The target was cytidine deaminase from Mycoplasma genitalium.

Target sequence: MKVNLEWIIKQLQMIVKRAYTPFSNFKVACMIIANNQTFFGVNIENSSFPVTLCAERSAIASMVTSGHRKIDYVFVYFNTKNKSNSPCGMCRQNLLEFSHQKTKLFCIDNDSSYKQFSIDELLMNGFKKS

Starting binder: NGLEIEISDETAISIIKHEVYMQGLDADTPEGYAIMMRILALFYDENPGVTFEDLFENEIWEKFSEKIADYLKENQ

Predicted complex (target, then binder):
Amino acid sequence: MKVNLEWIIKQLQMIVKRAYTPFSNFKVACMIIANNQTFFGVNIENSSFPVTLCAERSAIASMVTSGHRKIDYVFVYFNTKNKSNSPCGMCRQNLLEFSHQKTKLFCIDNDSSYKQFSIDELLMNGFKKS
Amino acid sequence: NGLEIEISDETAISIIKHEVYMQGLDADTPEGYAIMMRILALFYDENPGVTFEDLFENEIWEKFSEKIADYLKENQ
Repeated sequence: MKVNLEWIIKQLQMIVKRAYTPFSNFKVACMIIANNQTFFGVNIENSSFPVTLCAERSAIASMVTSGHRKIDYVFVYFNTKNKSNSPCGMCRQNLLEFSHQKTKLFCIDNDSSYKQFSIDELLMNGFKKS
Repeated sequence: NGLEIEISDETAISIIKHEVYMQGLDADTPEGYAIMMRILALFYDENPGVTFEDLFENEIWEKFSEKIADYLKENQ
């Protein structure tokens, strides 16, 4: 069946409010589709900066715990006025670990504009493939 | 319209399970799944002509999310 990206963005806009961001108020939500299942994550900040968990890794943790390791779609919604947002290098490397040639990543800004990235485009700066 | 994403019916059910879970129903149990399916059946009875695909439209989804909340409040 077919689902509009606008509907997916709306769900991410609702879920992003659950992000734990007392230090930056920079909220991010992620939806992963893997093996006909869905997994959501939000970023979880910590006062010790290196302990902060990004939304993408939060969603990956749920996916792997549920026994799935092969990502088909990733939707990342950035609730910030900044434009052209993308996953940080650490989150990109985590996504790459579970991605394949047909994996599709959507990076969505708070005005609902989006960019689609191939995993190869993200790999240009990643560890696993160049 | 806009960009459409092709998903399986199984993925669509997974999204519905997540929604009911957010509202306090564990549809990974047989009992919770039966309750989820009853809510869906009541929703379709109340909204003739709505298809399974239509459920994933913003206005229809909001009504469905409200139906879940109303049902669980009345039956908990």

All structures and effects on binding described here were predicted by computer, not measured at the bench.

Round 1 introduced H18N into the starting binder, our first template. H18, in the first helix, rested against target F40. The mutation was predicted to be neutral and was not kept. Asparagine still reached F40, suggesting that this contact did not require a ring.

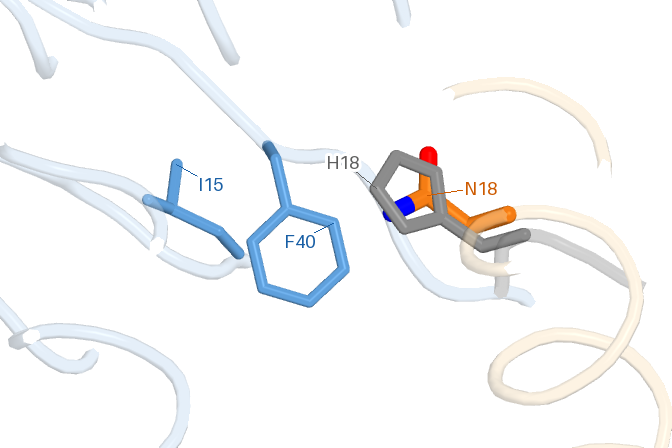
H18N beside target I15 and F40, with the old side chain gray, the new one orange and target residues blue. The close-ups each come from a single predicted structure, whose polar contacts are dashed; only those that persist from model to model count as bonds in the text.

Round 2 tested E57R, reversing the charge of a loop residue that only grazed target W7. Computed binding held level, and the template stayed. Arginine was just as peripheral, which probably explains the tolerance.

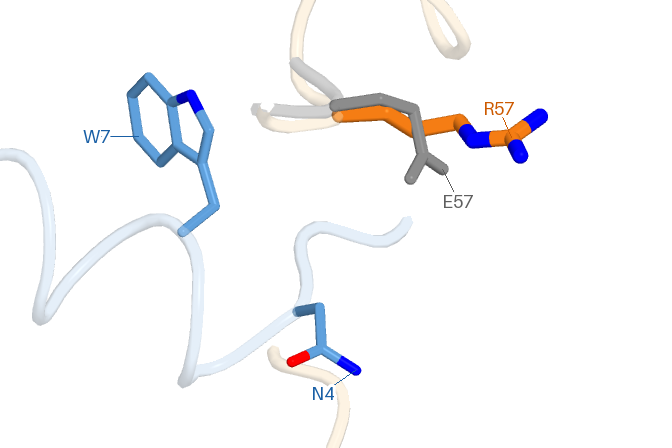
E57R with target N4 and W7.

Round 3 combined M22N+W61M+E62R. M22, in the first helix, lay against target R18. In the fourth helix, W61 contacted target W7 and hydrogen-bonded to Q11, while E62 formed a salt bridge with target K10. The modelled interface deteriorated sharply, and the set was dropped. The binder could no longer be placed reliably. Losing an aromatic surface or setting arginine opposite lysine might have hurt, but no mutation was tested alone.

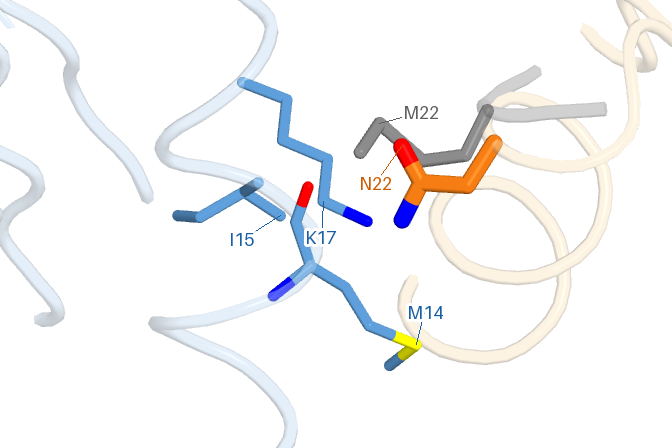
M22N near target M14, I15 and K17, with the old binder laid onto the new pose.

Round 4 tried E6L+E57Y. Binder E6, in the strand, touched target M1 and hydrogen-bonded to its backbone; E57 skimmed target W7. Computed binding went down, so the template remained. The binding geometry was too uncertain to read, although leucine cannot make a side-chain hydrogen bond.

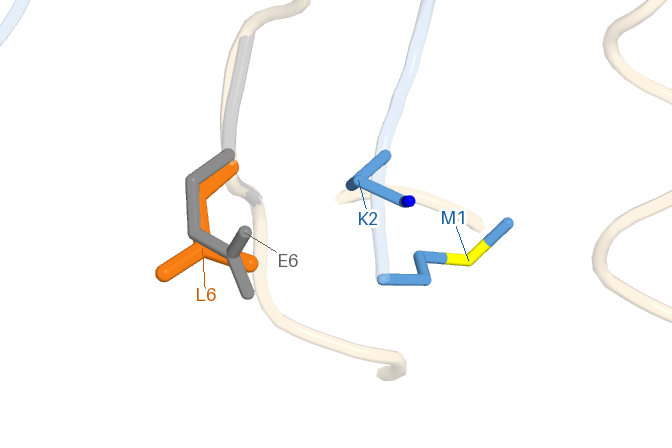
E6L with target M1 and K2.

Round 5 made K67H in the fourth helix, where lysine had no consistent contact with the target. The modelled interface improved slightly, and this became the template. Histidine made no lasting contact either, leaving the small gain unexplained.

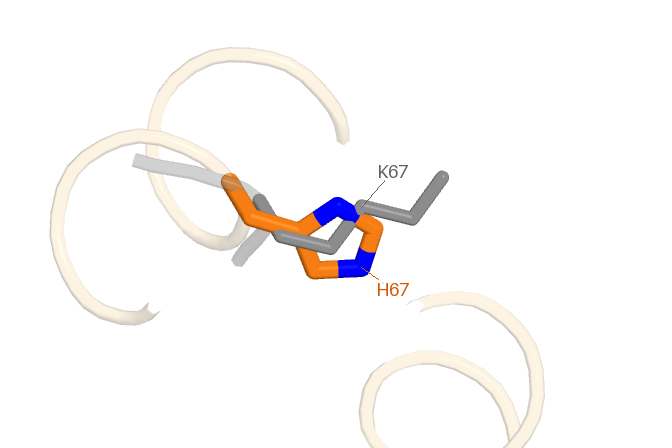
K67H, with no target residue near enough to draw.

Round 6 paired S8Q+F56S. S8, in a loop, hydrogen-bonded to target N36, and F56, in the third helix, covered target M1, V3 and W7. The pair was predicted to be neutral and was set aside. Q8 touched N36 without the hydrogen bond, and S56 lost hold of the target. New contacts elsewhere, including a backbone hydrogen bond from binder E6 to target Y73, may have compensated.

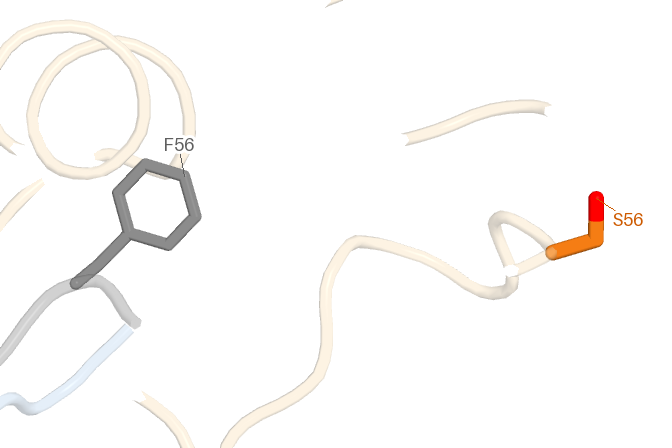
F56S, with the old binder overlaid on the new pose and no target residue close enough to show.

Round 7 brought I15F+E53K. Binder I15, in the first helix, sat among target W7, M31 and T38. E53, in the third helix, touched target M1 and hydrogen-bonded to the backbone of K2. Computed binding went up, and both mutations entered the template. F15 kept isoleucine's partners and added target F40, while binder M22 gained a contact with target I15. K53 still touched M1 but lacked the hydrogen bond. A larger ring plausibly filled this aromatic, hydrophobic patch better, though neither mutation was isolated.

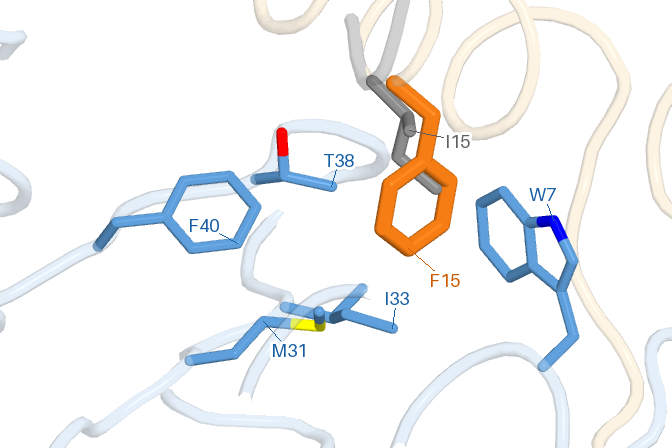
I15F among target W7, M31, I33, T38 and F40.

Round 8 altered the strand with I5V+I7F. I5 paired its backbone with target V3 and nestled against I8, Y73, F75 and F106; I7 paired with target M1 and touched M1 and V3. The change was predicted to be deleterious and was discarded. Both backbone pairings survived, but V5 fell short of F106, and the F7 side chain left M1 for target I8, I33, Y73 and F75. Binder T11 also lost its backbone pairing with target N36. The bulky ring may have displaced its neighbours, or the shorter valine may have left a gap.

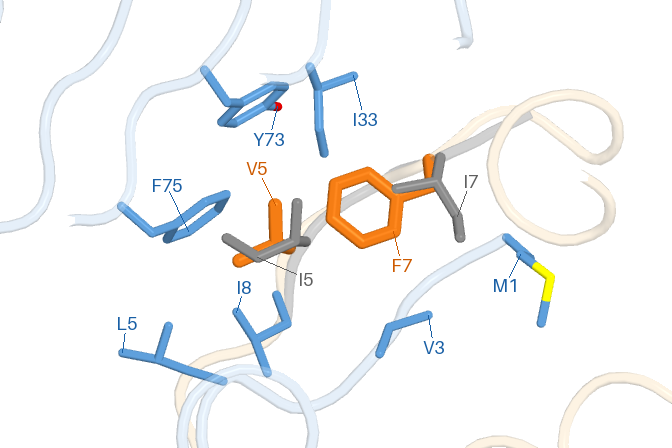
I5V+I7F with target M1, V3, I8, I33, Y73 and F75.

Round 9 applied A12G+E57R+E59D. A12, in the first helix, contacted target M1, E57 brushed target W7, and E59, in the fourth helix, had no regular partner on the target. The modelled interface improved, and all three were carried forward. G12 now scarcely reached M1, R57 stayed marginal, and D59 remained off the interface. These contacts did not account for the gain, and E57R alone had been neutral on an earlier template.

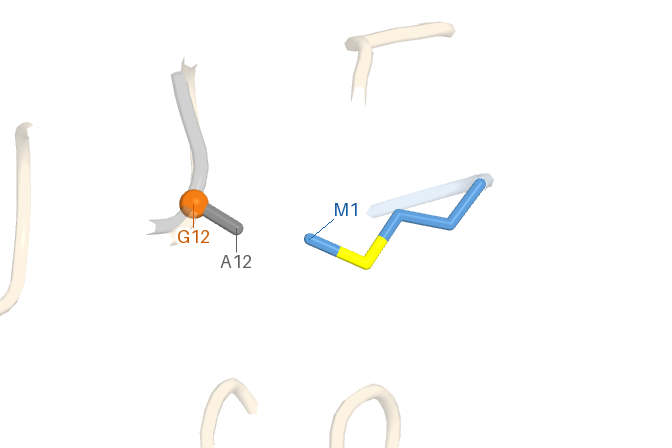
A12G beside target M1.

Round 10 examined E6Y+T11V. Binder E6 hydrogen-bonded to the backbone of target M1. T11, in the first helix, lay against target I33 and N36, bonding to the N36 backbone through both its own backbone and its hydroxyl. Computed binding went down steeply, and the template was unchanged. Y6 touched target M1 and K2 without the hydrogen bond. V11 preserved the packing and backbone pairing but had no hydroxyl to offer. Either missing bond could have mattered.

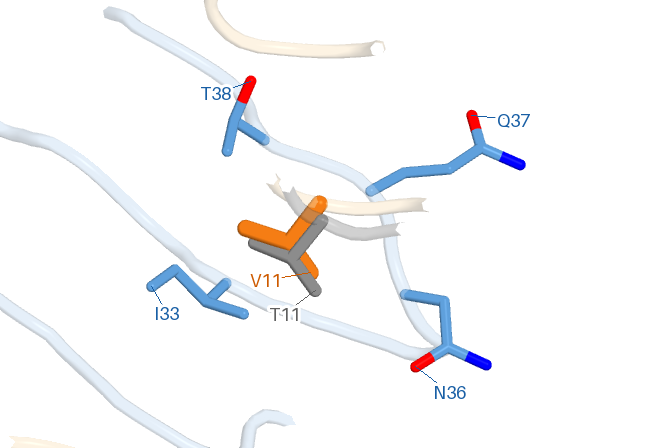
T11V with target I33, N36, Q37 and T38.

Round 11 placed L42K+D45K in the second helix, where neither original residue steadily engaged the target. The pair was predicted to be slightly beneficial and joined the template. The lysines also stayed clear, and binder E10 lost its hydrogen bond to target N36. Added positive charge may have acted indirectly, but the contacts offered no explanation.

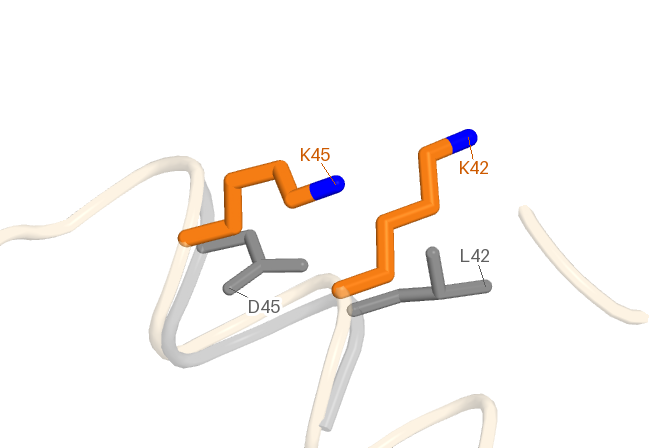
L42K+D45K, with no target residue within drawing range.

Round 12 tested E6Q+R57L, changing the strand glutamate bonded to target M1 and the loop arginine at the fringe of target W7. The modelled interface deteriorated, and neither mutation was retained. Q6 kept the hydrogen bond and L57 remained peripheral, while binder N58 lost contact with target K10. The hydrogen bond alone was therefore no safeguard. As in round 4, removing the charge at position 6 or making position 57 more hydrophobic might have been responsible.

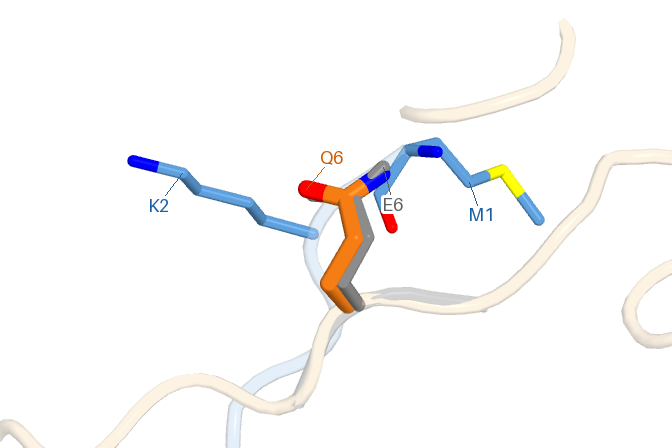
E6Q next to target M1 and K2.

Round 13 combined I7V+E10H+L55W. I7 held target M1 and V3; E10, in the first helix, touched target N36 and hydrogen-bonded to Q37; L55, in the third helix, hardly met target W7. The trio was predicted to be strongly deleterious and was rejected. No dependable arrangement of the complex emerged, so thinner strand packing, a lost polar contact and crowding by tryptophan all remained conjectures.

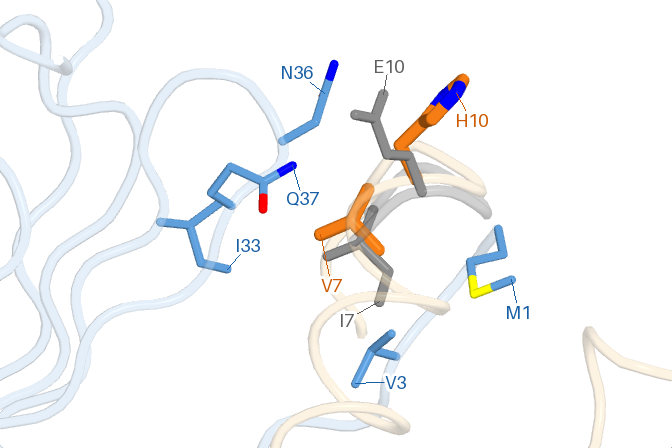
I7V+E10H with target M1, V3, I33, N36 and Q37.

Round 14 made T11I alone, replacing the threonine whose hydroxyl bonded to the backbone of target N36. Computed binding went down by a wide margin, and threonine stayed. Like valine, isoleucine kept the packing and backbone pairing without that side-chain bond. Binder E10 and S14 also lost their contacts with target Q37. Both substitutions pointed to the hydroxyl as a likely anchor for this end of the helix, with isoleucine's bulk a possible further cost.

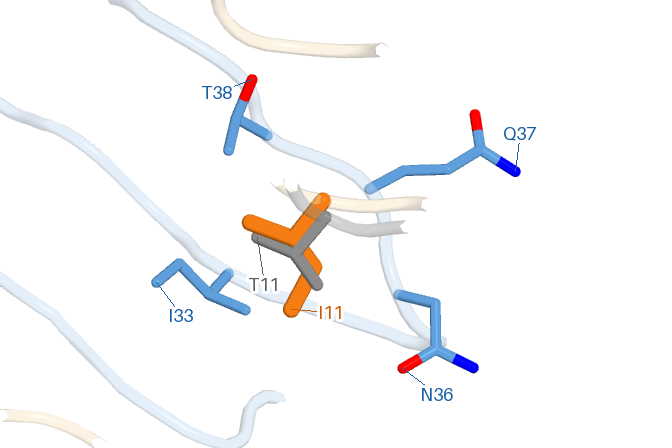
T11I beside target I33, N36, Q37 and T38.

Round 15 tried L3A+L55F. L3, in the loop before the strand, paired its backbone with target L5 and leaned on L5, F106 and Y114; L55 only brushed target W7. The modelled interface deteriorated greatly, and the pair was not adopted. A3 kept its other partners but lost F106, while F55 stayed marginal. Reduced hydrophobic burial was a plausible cause, although an aromatic residue at position 55 had also accompanied the large drop in round 13.

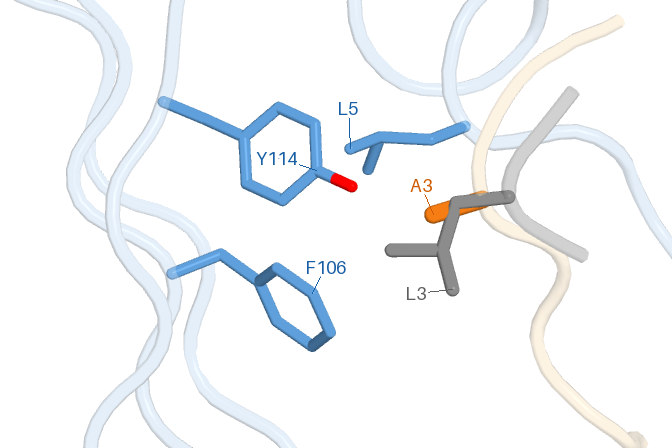
L3A with target L5, F106 and Y114.

The best design was the template from round 11, carrying A12G+I15F+L42K+D45K+E53K+E57R+E59D+K67H. Its computed binding was far above that of the start, and its interface was predicted with confidence.

Final binder: NGLEIEISDETGISFIKHEVYMQGLDADTPEGYAIMMRILAKFYKENPGVTFKDLFRNDIWEKFSEHIADYLKENQ

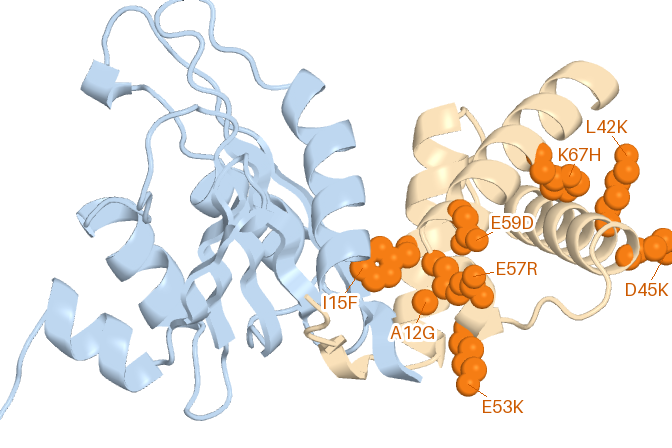
The final complex, with the target pale blue, the binder pale orange and side chains that differ from the start as orange spheres.

For this target, the predictions favored a binder whose L3, I5 and I7 paired through their backbones with target L5, V3 and M1, with aliphatic side chains at positions 3 and 5 long enough to reach target F106. In the first helix, they favored threonine at position 11 to bond to the target N36 backbone, the best-isolated lesson, with polar S8, E10 and S14 engaging target N36 to T38. Phenylalanine at position 15, introduced alongside K53, appeared to suit the patch of target W7, M31 and F40. Binder F52, F56 and W61 supplied aromatic cover around target M1 and W7, although F56 was replaceable in one pairing.

Above all, the predictions argued against exchanging T11 for a purely hydrophobic residue. On the weaker evidence of combined mutations, they also disfavored shortening L3 or I5, resizing I7, replacing binder E6, putting aromatics at position 55 or hydrophobic residues at 57, and changing M22, W61 and E62 together.